The surface that this binder covered lay mostly across the beta strands of its target, a TIGR00266 family protein from Halobacteria, and ran on over a loop and a short helix. It mixed exposed aromatic side chains with acidic ones. Against it sat a minibinder of 64 residues, two helices joined by a loop. Every structure and every effect on binding here came from computer prediction, and none was measured.

The target had this sequence: MDYEYENKPAYTTVNATLDNGESVTLEGGALIAHSENIDMETHSSAGGMLGSIKKSMLADEETFRNTFTATANDQYVKFAQNQPGDMTAIDLNAETYYVQSGSYVANGEGVETDTASGGMSSWLGGKGLFFLEASGSGTLFVGSYGGIIQTELDRGEKITVDTGHSVAWHADVDFSTHRVGGLKSTLLGGEGFVMTFEGPGTVYLQTRDYSSFIADIASNIDTD

The starting binder had this one: GEAERERLRARERQLKQERLHVVEDFDAVMARIGGDSEEANKDFIRKFKAYAAQIAEVKRRLAQ

The predicted pose of the binder on its target:
């Protein structure tokens, strides 16, 4: 599978080129267009179209995916994430990344995804820290609300980020979560958390927090 | 063979369930103390990574 970016860095799209028998898997709603000789198959994120899903362990929104397989050479699939922002490829080589659930967009062959955290309790506002495991050898596409910040951490180097600004991190990176109390958590519409990442490894962040944006809109609708 | 691959897939599913339980247990601890705990975070990440390593090994076996 070859690919190229279009409209980068804002409203980024990916154009994947597939030869006969090659495939790409997209998060539901990510497809923009595909060429004529493409077969599509739909699955649930839990491992099948009719597979059992632990809905109490996932976000409110049900996730499904579509796998597009070329039936001739030189076919294309164009895709973008469902929010305004950027996308970047992460090339896995027998590697594992953790991906914030809202930041997964697509993967090529050889990459598997699974739930690694189904969210946290109501003291985290009911959504909490929800992320996937992406593993194997192949291309993983992650997206951002706003821009993407890629940070390489040295061994022992730490950064602390608002949890809503995390996108993905290499499995070698240690992480911890800490409750943020006081006025900031109230303005964000619930209990807030930060994550501290410690290298070595790569961390991807986003410049915007979708939950903060929605909370701001919600507070203005009720009071205006 | 095929029987071994099925046993490895079943083990992978079990290990993933146990890792989810580690997250749920950590969530319950944090809810009970109502604050920040360095010890709870260290215990959580240690257990999480231990299951992650076992899952990675099973995936490696299945890729052969």
């Amino acid at each position: 599978m070859d690919y190229e970016y279009e409209n980068k860095p804002a409203y980024t799209t990916v154009n994947a080129t597939l030869d006969n028998g090659e495939s790409v898997t997209l998060e539901g709603g990510a497809l923009i267009a595909h060429s004529e000789n493409i077969d599509m198959e739909t699955h649930s994120s839990a491992g099948g179209m009719l597979g059992s899903i632990k809905k109490s362990m996932l976000a409110d929104e049900e996730t499904f995916r579509n796998t597009f397989t070329a039936t001739a050479n030189d076919q294309y699939v164009k895709f973008a994430q469902n929010q305004p922002g950027d996308m970047t490829a992460i090339d896995l080589n027998a590697e594992t990344y953790y991906v914030q659930s809202g930041s997964y967009v697509a993967n090529g062959e050889g990459v598997e995804t699974d739930t690694a955290s189904g969210g946290m309790s109501s003291w985290l506002g009911g959504k909490g820290l929800f992320f996937l495991e992406a593993s194997g050898s192949g291309t993983l596409f992650v997206g951002s609300y706003g821009g993407i910040i890629q940070t390489e951490l040295d061994r022992g180097e730490k950064i602390t980020v608002d949890t809503g600004h995390s996108v993905a991190w290499h499995a070698d990176v240690d992480f911890s979560t800490h409750r943020v109390g006081g006025l900031k958590s109230t303005l964000l519409g619930g209990e807030g958390f930060v994550m501290t990442f410690e290298g070595p490894g790569t961390v991807y962040l986003q410049t915007r927090d979708y939950s903060s944006f929605i909370a701001d809109i919600a507070s203005n609708i009720d009071t205006d | 063979g095929e029987a071994e691959r099925e046993r490895l897939r079943a083990r992978e599913r079990q290990l993933k369930q146990e890792r989810l339980h580690v997250v749920e247990d950590f969530d319950a601890v944090m809810a009970r103390i109502g604050g920040d705990s360095e010890e709870a975070n260290k215990d959580f990440i240690r257990k999480f990574k231990a299951y992650a390593a076992q899952i990675a090994e099973v995936k490696r076996r299945l890729a052969q």

Each candidate was made from the best design so far, the incumbent, and ranked against it.

We begin with F48W, in the binder's second helix, where the phenylalanine rested against target Y98, A116 and F131. Once the binder acquired F48W, the complex was predicted to be less stable. The variant could not be placed reliably on the target, so it is only a guess that the larger ring lacked room.

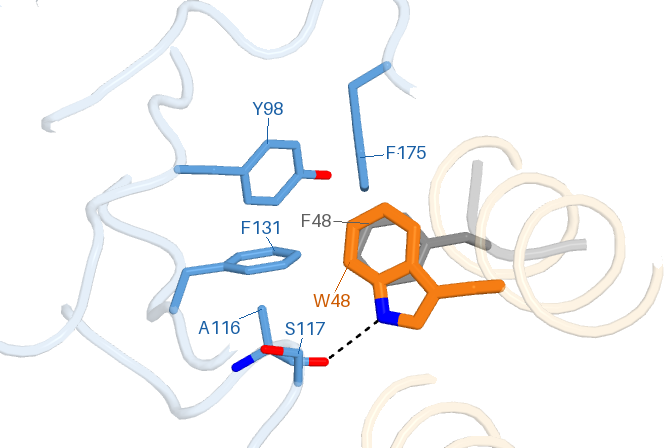
F48W is shown with target Y98, A116, F131 and F175, with the old side chain in gray, the new one in orange and the target's residues in blue. Here and below, any dashes link polar atoms that lie close in one sampled model; some don't hold up in repeat predictions, and the text doesn't count them.

Next came D27E, in the first helix. The aspartate touched target M120 and S121 and hydrogen-bonded to S121 and W123. This variant was predicted to bind less tightly than the incumbent. Its position was also uncertain, but since the charge was unchanged, the extra length was the likely problem.

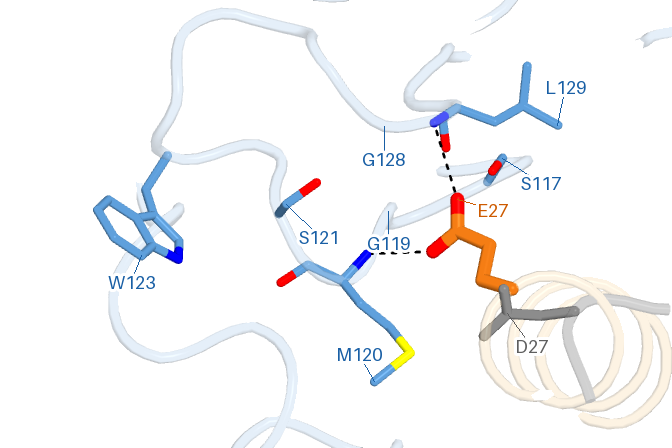
D27E is shown with target M120, S121, W123 and L129.

The third candidate, Q17L, changed a first-helix glutamine that had no lasting contact with the target. With Q17L, the predicted affinity rose sharply. The leucine settled against target L50 and I53, while binder E12 and R13 reached target M49 and binder K16 reached L50. A nonpolar side chain apparently extended the interface over this greasy loop. Q17L was carried forward.

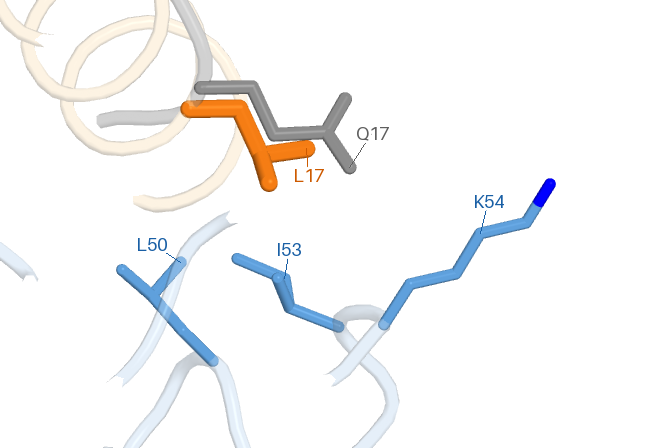
Q17L is shown with target L50, I53 and K54.

On that new incumbent came E12F/G35I. Binder E12, in the first helix, lay against target M49 and near the like-charged E112, and G35, in the binder's loop, grazed target W123. The bottom line on E12F/G35I was far poorer predicted binding. No dependable arrangement of the complex emerged, and the blame could not be divided between the mutations.

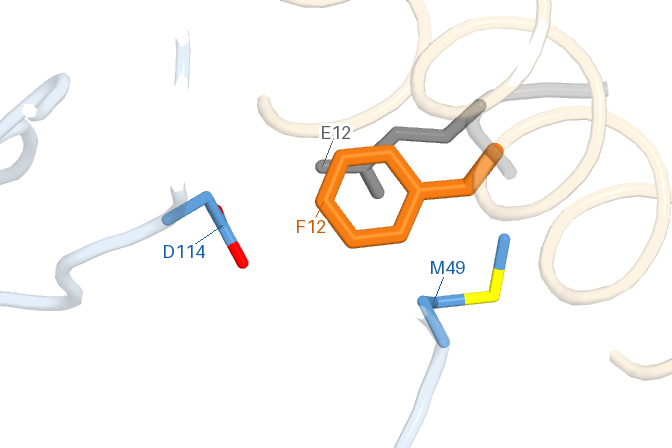
E12F is shown with target M49 and D114.

D27E was then tried in the presence of Q17L. Here the aspartate touched target M120 and S122, and hydrogen-bonded to the S122 side chain and the backbone of S121, S122 and W123. The mutation severely compromised predicted affinity. Glutamate lay against target S121 and bonded to the backbone of L129 instead. Aspartate probably capped the start of the short target helix, where backbone amides welcome a negative charge, and glutamate overshot.

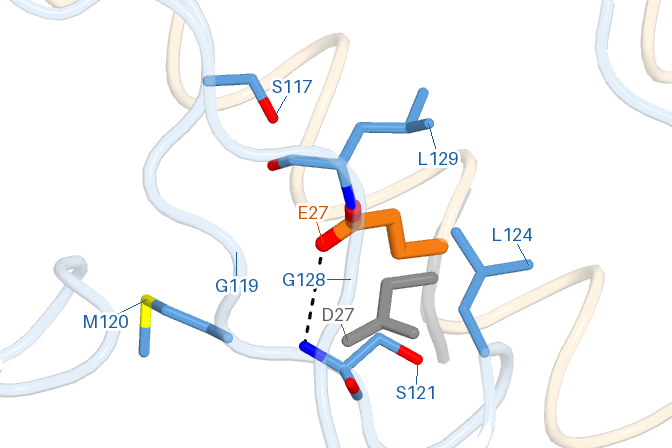
D27E is shown with target M120, S121, L124 and L129.

E38D/I45M altered the second helix, where binder E38 had no consistent partner and I45 leaned on target F175. With both mutations in place, the complex was expected to be more stable. Binder M45 lay along target D174 as well as F175, and D38 just brushed target H178. The flexible methionine may have followed that strand better, though neither mutation was tested alone. Both passed into the new incumbent.

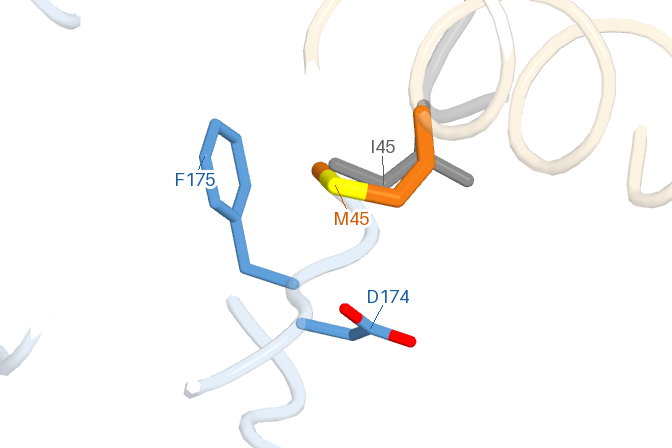
I45M is shown with target D174 and F175.

R13A/D27E took us back to the first helix, where binder R13 touched target M49 and D27 held the backbone of target S121 through W123. In the prediction, this variant bound much less tightly than the incumbent. Alanine still touched M49, but glutamate bonded to the backbone of target S121 and L129, letting go of S122 and W123. D27E could account for the loss, leaving the effect of R13A unknown.

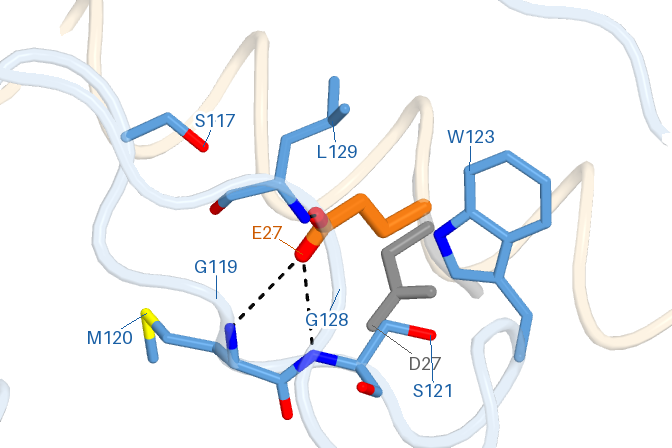
D27E is shown with target M120, S121, W123 and L129.

L20Y/K49N changed both helices. Binder L20 nestled among target L50, M57, T115, A116 and S117, while binder K49 formed a salt bridge with target D174 and a hydrogen bond to the backbone of D172. With this pair, computed affinity fell steeply, and no trustworthy placement was found. Tyrosine may have crowded the leucine's site, and asparagine lacked the charge for the bridge. Either could have mattered.

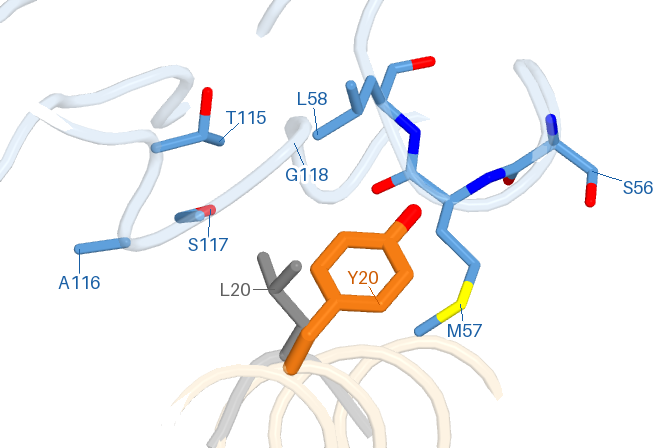
L20Y is shown with the variant laid onto the earlier design's pose, beside target M57, T115, A116 and S117.

M45Y replaced the second-helix methionine that lay along target D174 and F175. The verdict was much poorer predicted binding. Tyrosine kept both neighbors and added a hydrogen bond to D174, but binder K49 lost its bond to the backbone of target D172. Perhaps the rigid ring fitted less easily than either aliphatic side chain had.

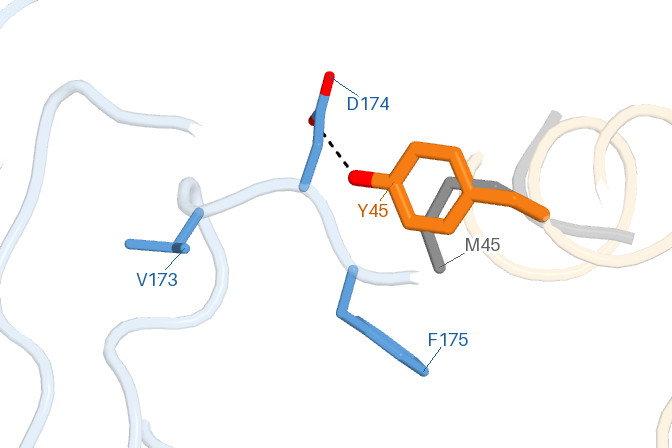
M45Y is shown with target V173, D174 and F175.

In the binder's loop, G34Q replaced a glycine that only skimmed target R179. The mutation cut predicted affinity heavily. Glutamine found no steady partner, and contacts shifted elsewhere: binder F26 gained target L129 and T177, while binder R19 lost target Y98 and A116. The loop may have depended on a backbone shape that glycine adopts most easily.

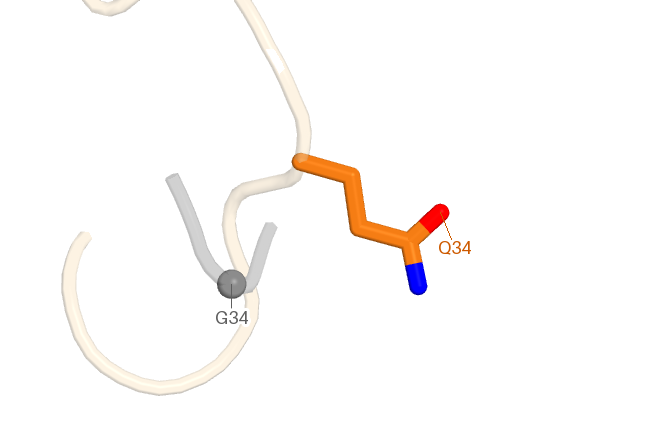
G34Q is shown with the old binder laid onto the new pose, and no target residue is near enough to be drawn.

G34E/D38V changed the same glycine, beside target R179, together with the second-helix aspartate that brushed target H178. Once the binder acquired these mutations, the modelled complex was far less stable. Neither new side chain held a contact, and binder F26 and G35 both lost their hold on target W123. That again suggested a need for glycine at position 34, although valine may have contributed.

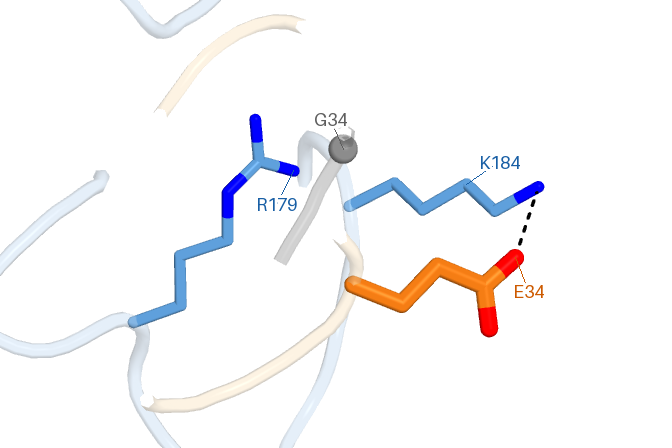
G34E is shown with target R179 and K184.

L20V/D27T involved the first-helix leucine that spanned target L50, M57 and T115 through S117, and the aspartate at the start of the short target helix. This variant was predicted to bind far less tightly than the incumbent. Valine reached only S117, and threonine touched target M120 and W123 without the aspartate's hydrogen bonds. Lost packing and lost capping were both plausible causes.

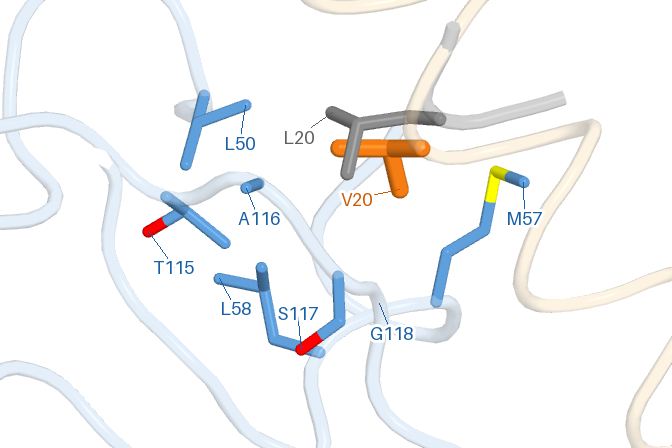
L20V is shown with target L50, M57, T115, A116 and S117.

M30L sat late in the first helix, where methionine rested on target W123. With M30L, the computed affinity dropped a long way. Leucine still touched W123, so the local contacts did not explain the result. Farther off, binder E12 and K16 lost target M49, hinting that the branched side chain had shifted the helix.

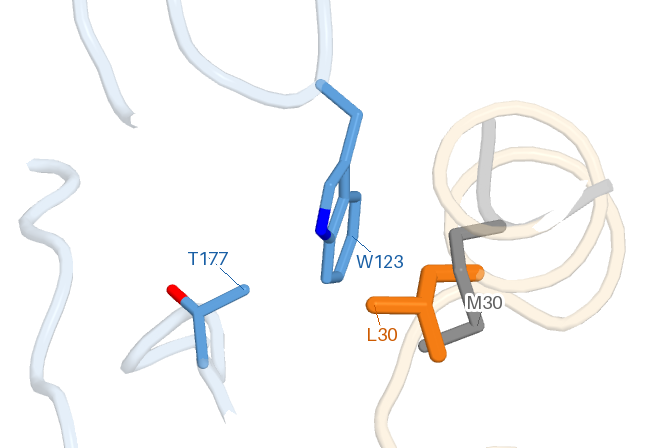
M30L is shown with target W123 and T177.

G35D changed a binder loop glycine whose backbone, in this incumbent, hydrogen-bonded to target W123. The bottom line on G35D was poorer predicted binding. That bond disappeared, and aspartate made only glancing contact with target R179. A side chain here probably disturbed the loop's shape, which would also fit the earlier candidate containing G35I.

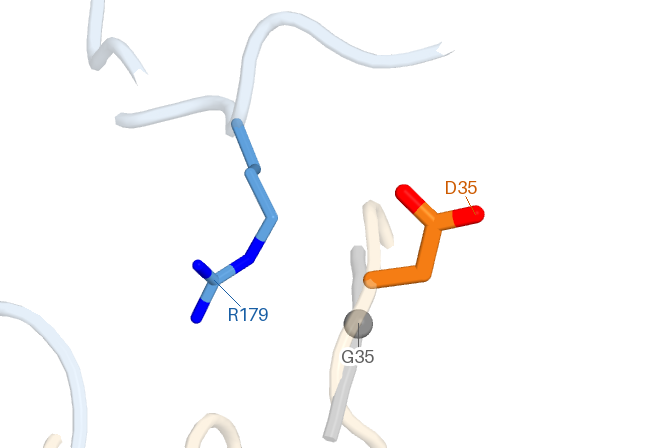
G35D is shown with target R179.

F26L exchanged a first-helix phenylalanine that lay against target M120 and W123. The mutation badly compromised modelled affinity. Leucine kept M120 but not W123, and the backbone bond from binder G35 to W123 went too. The aromatic ring seemed to help hold that tryptophan against the binder.

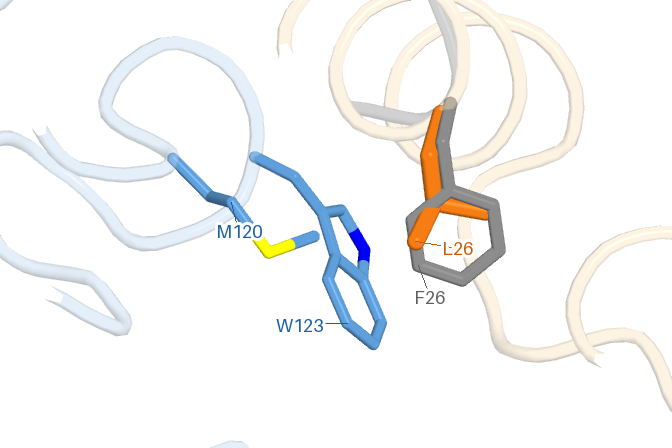
F26L is shown with target M120 and W123.

D27E/N41Y combined the aspartate bonded to target S121 through W123 with a second-helix asparagine that touched target S176 and hydrogen-bonded to the backbone of T177. With these mutations, the complex was expected to be much less stable. Its geometry was too uncertain to read, and because D27E was unfavorable alone, the tyrosine's share remained unclear.

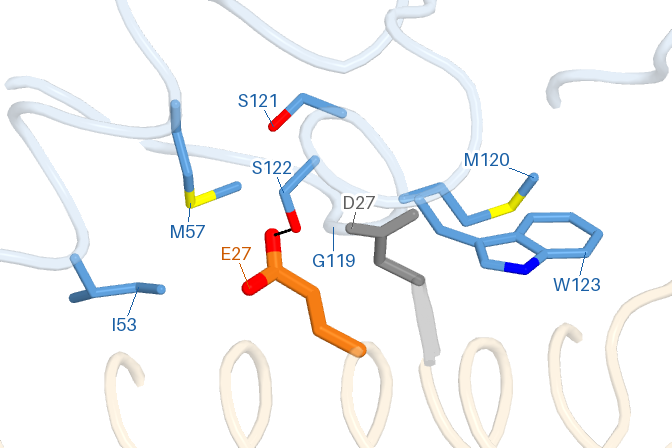
D27E is shown with target M120, S121, S122 and W123.

F26V/D38S changed the binder ring resting on target M120 and W123, along with the aspartate beside target H178. This variant bound far less tightly than the incumbent in the prediction. Valine scarcely reached W123, and serine had no regular contact. As with leucine, a smaller side chain at position 26 probably left a gap, though D38S was not separated from it.

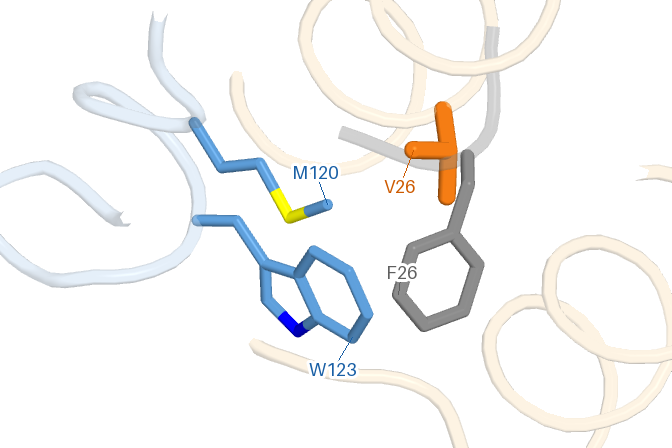
F26V is shown with target M120 and W123.

F44M replaced a second-helix phenylalanine that met target F175. With F44M, predicted affinity fell substantially. Methionine still met F175, but binder R19 lost its bond to target Y98, and binder L20 and H21 lost target M57. The ring may have braced the binder in a way that a flexible chain could not.

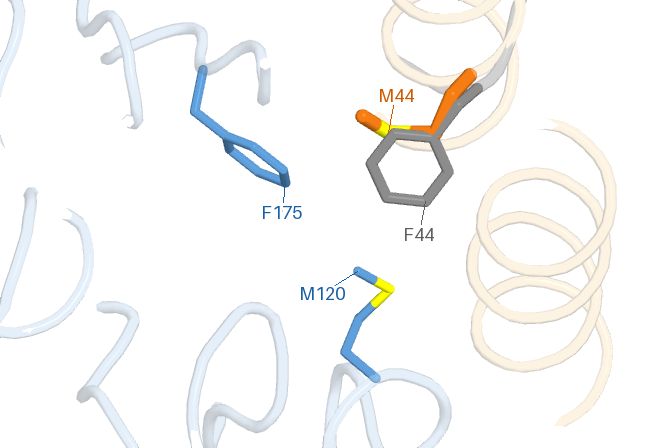
F44M is shown with target M120 and F175.

The best of the series was therefore Q17L/E38D/I45M, which ranked far above the start and had a confidently predicted interface.

Its sequence was this: GEAERERLRARERQLKLERLHVVEDFDAVMARIGGDSDEANKDFMRKFKAYAAQIAEVKRRLAQ

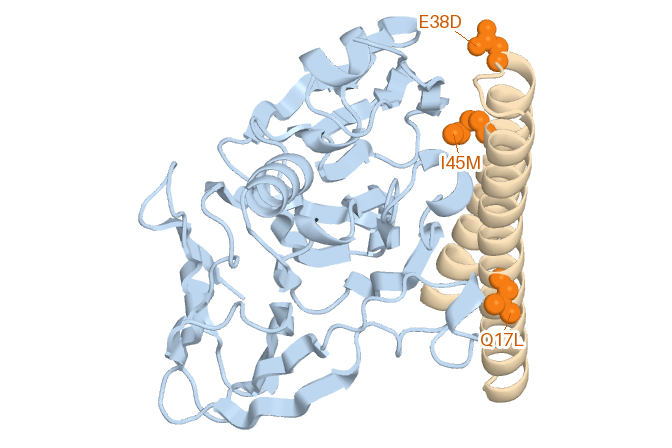
The whole final complex is shown with the target in pale blue, the binder in pale orange and the side chains of Q17L/E38D/I45M as orange spheres.

So what did this target want from a binder? On the first helix, the predictions favored leucine at 17 against target L50 and I53, the clearest single gain, and leucine at 20 beside it. They favored phenylalanine at 26 and methionine at 30 around target W123, and aspartate at 27 to cap the short target helix. In the loop, they preferred glycines at 34 and 35. On the second helix, they favored phenylalanine at 44 against target F175 and at 48 against target Y98 and F131, plus methionine at 45, at least in company with aspartate at 38. The best design also kept binder N41 bonded to the target's backbone, and binder K16, R19, K49 and K59 paired with the target's acidic residues, though none of these was mutated alone.

The things to avoid, by the same predictions, were a longer acid at 27, smaller side chains at 26, leucine at 30, side chains on the loop glycines, loss of the ring at 44, and bulkier aromatics at 45 or 48. Even swaps that preserved charge or greasiness were often costly, which suggested that length and shape mattered as much as chemical class.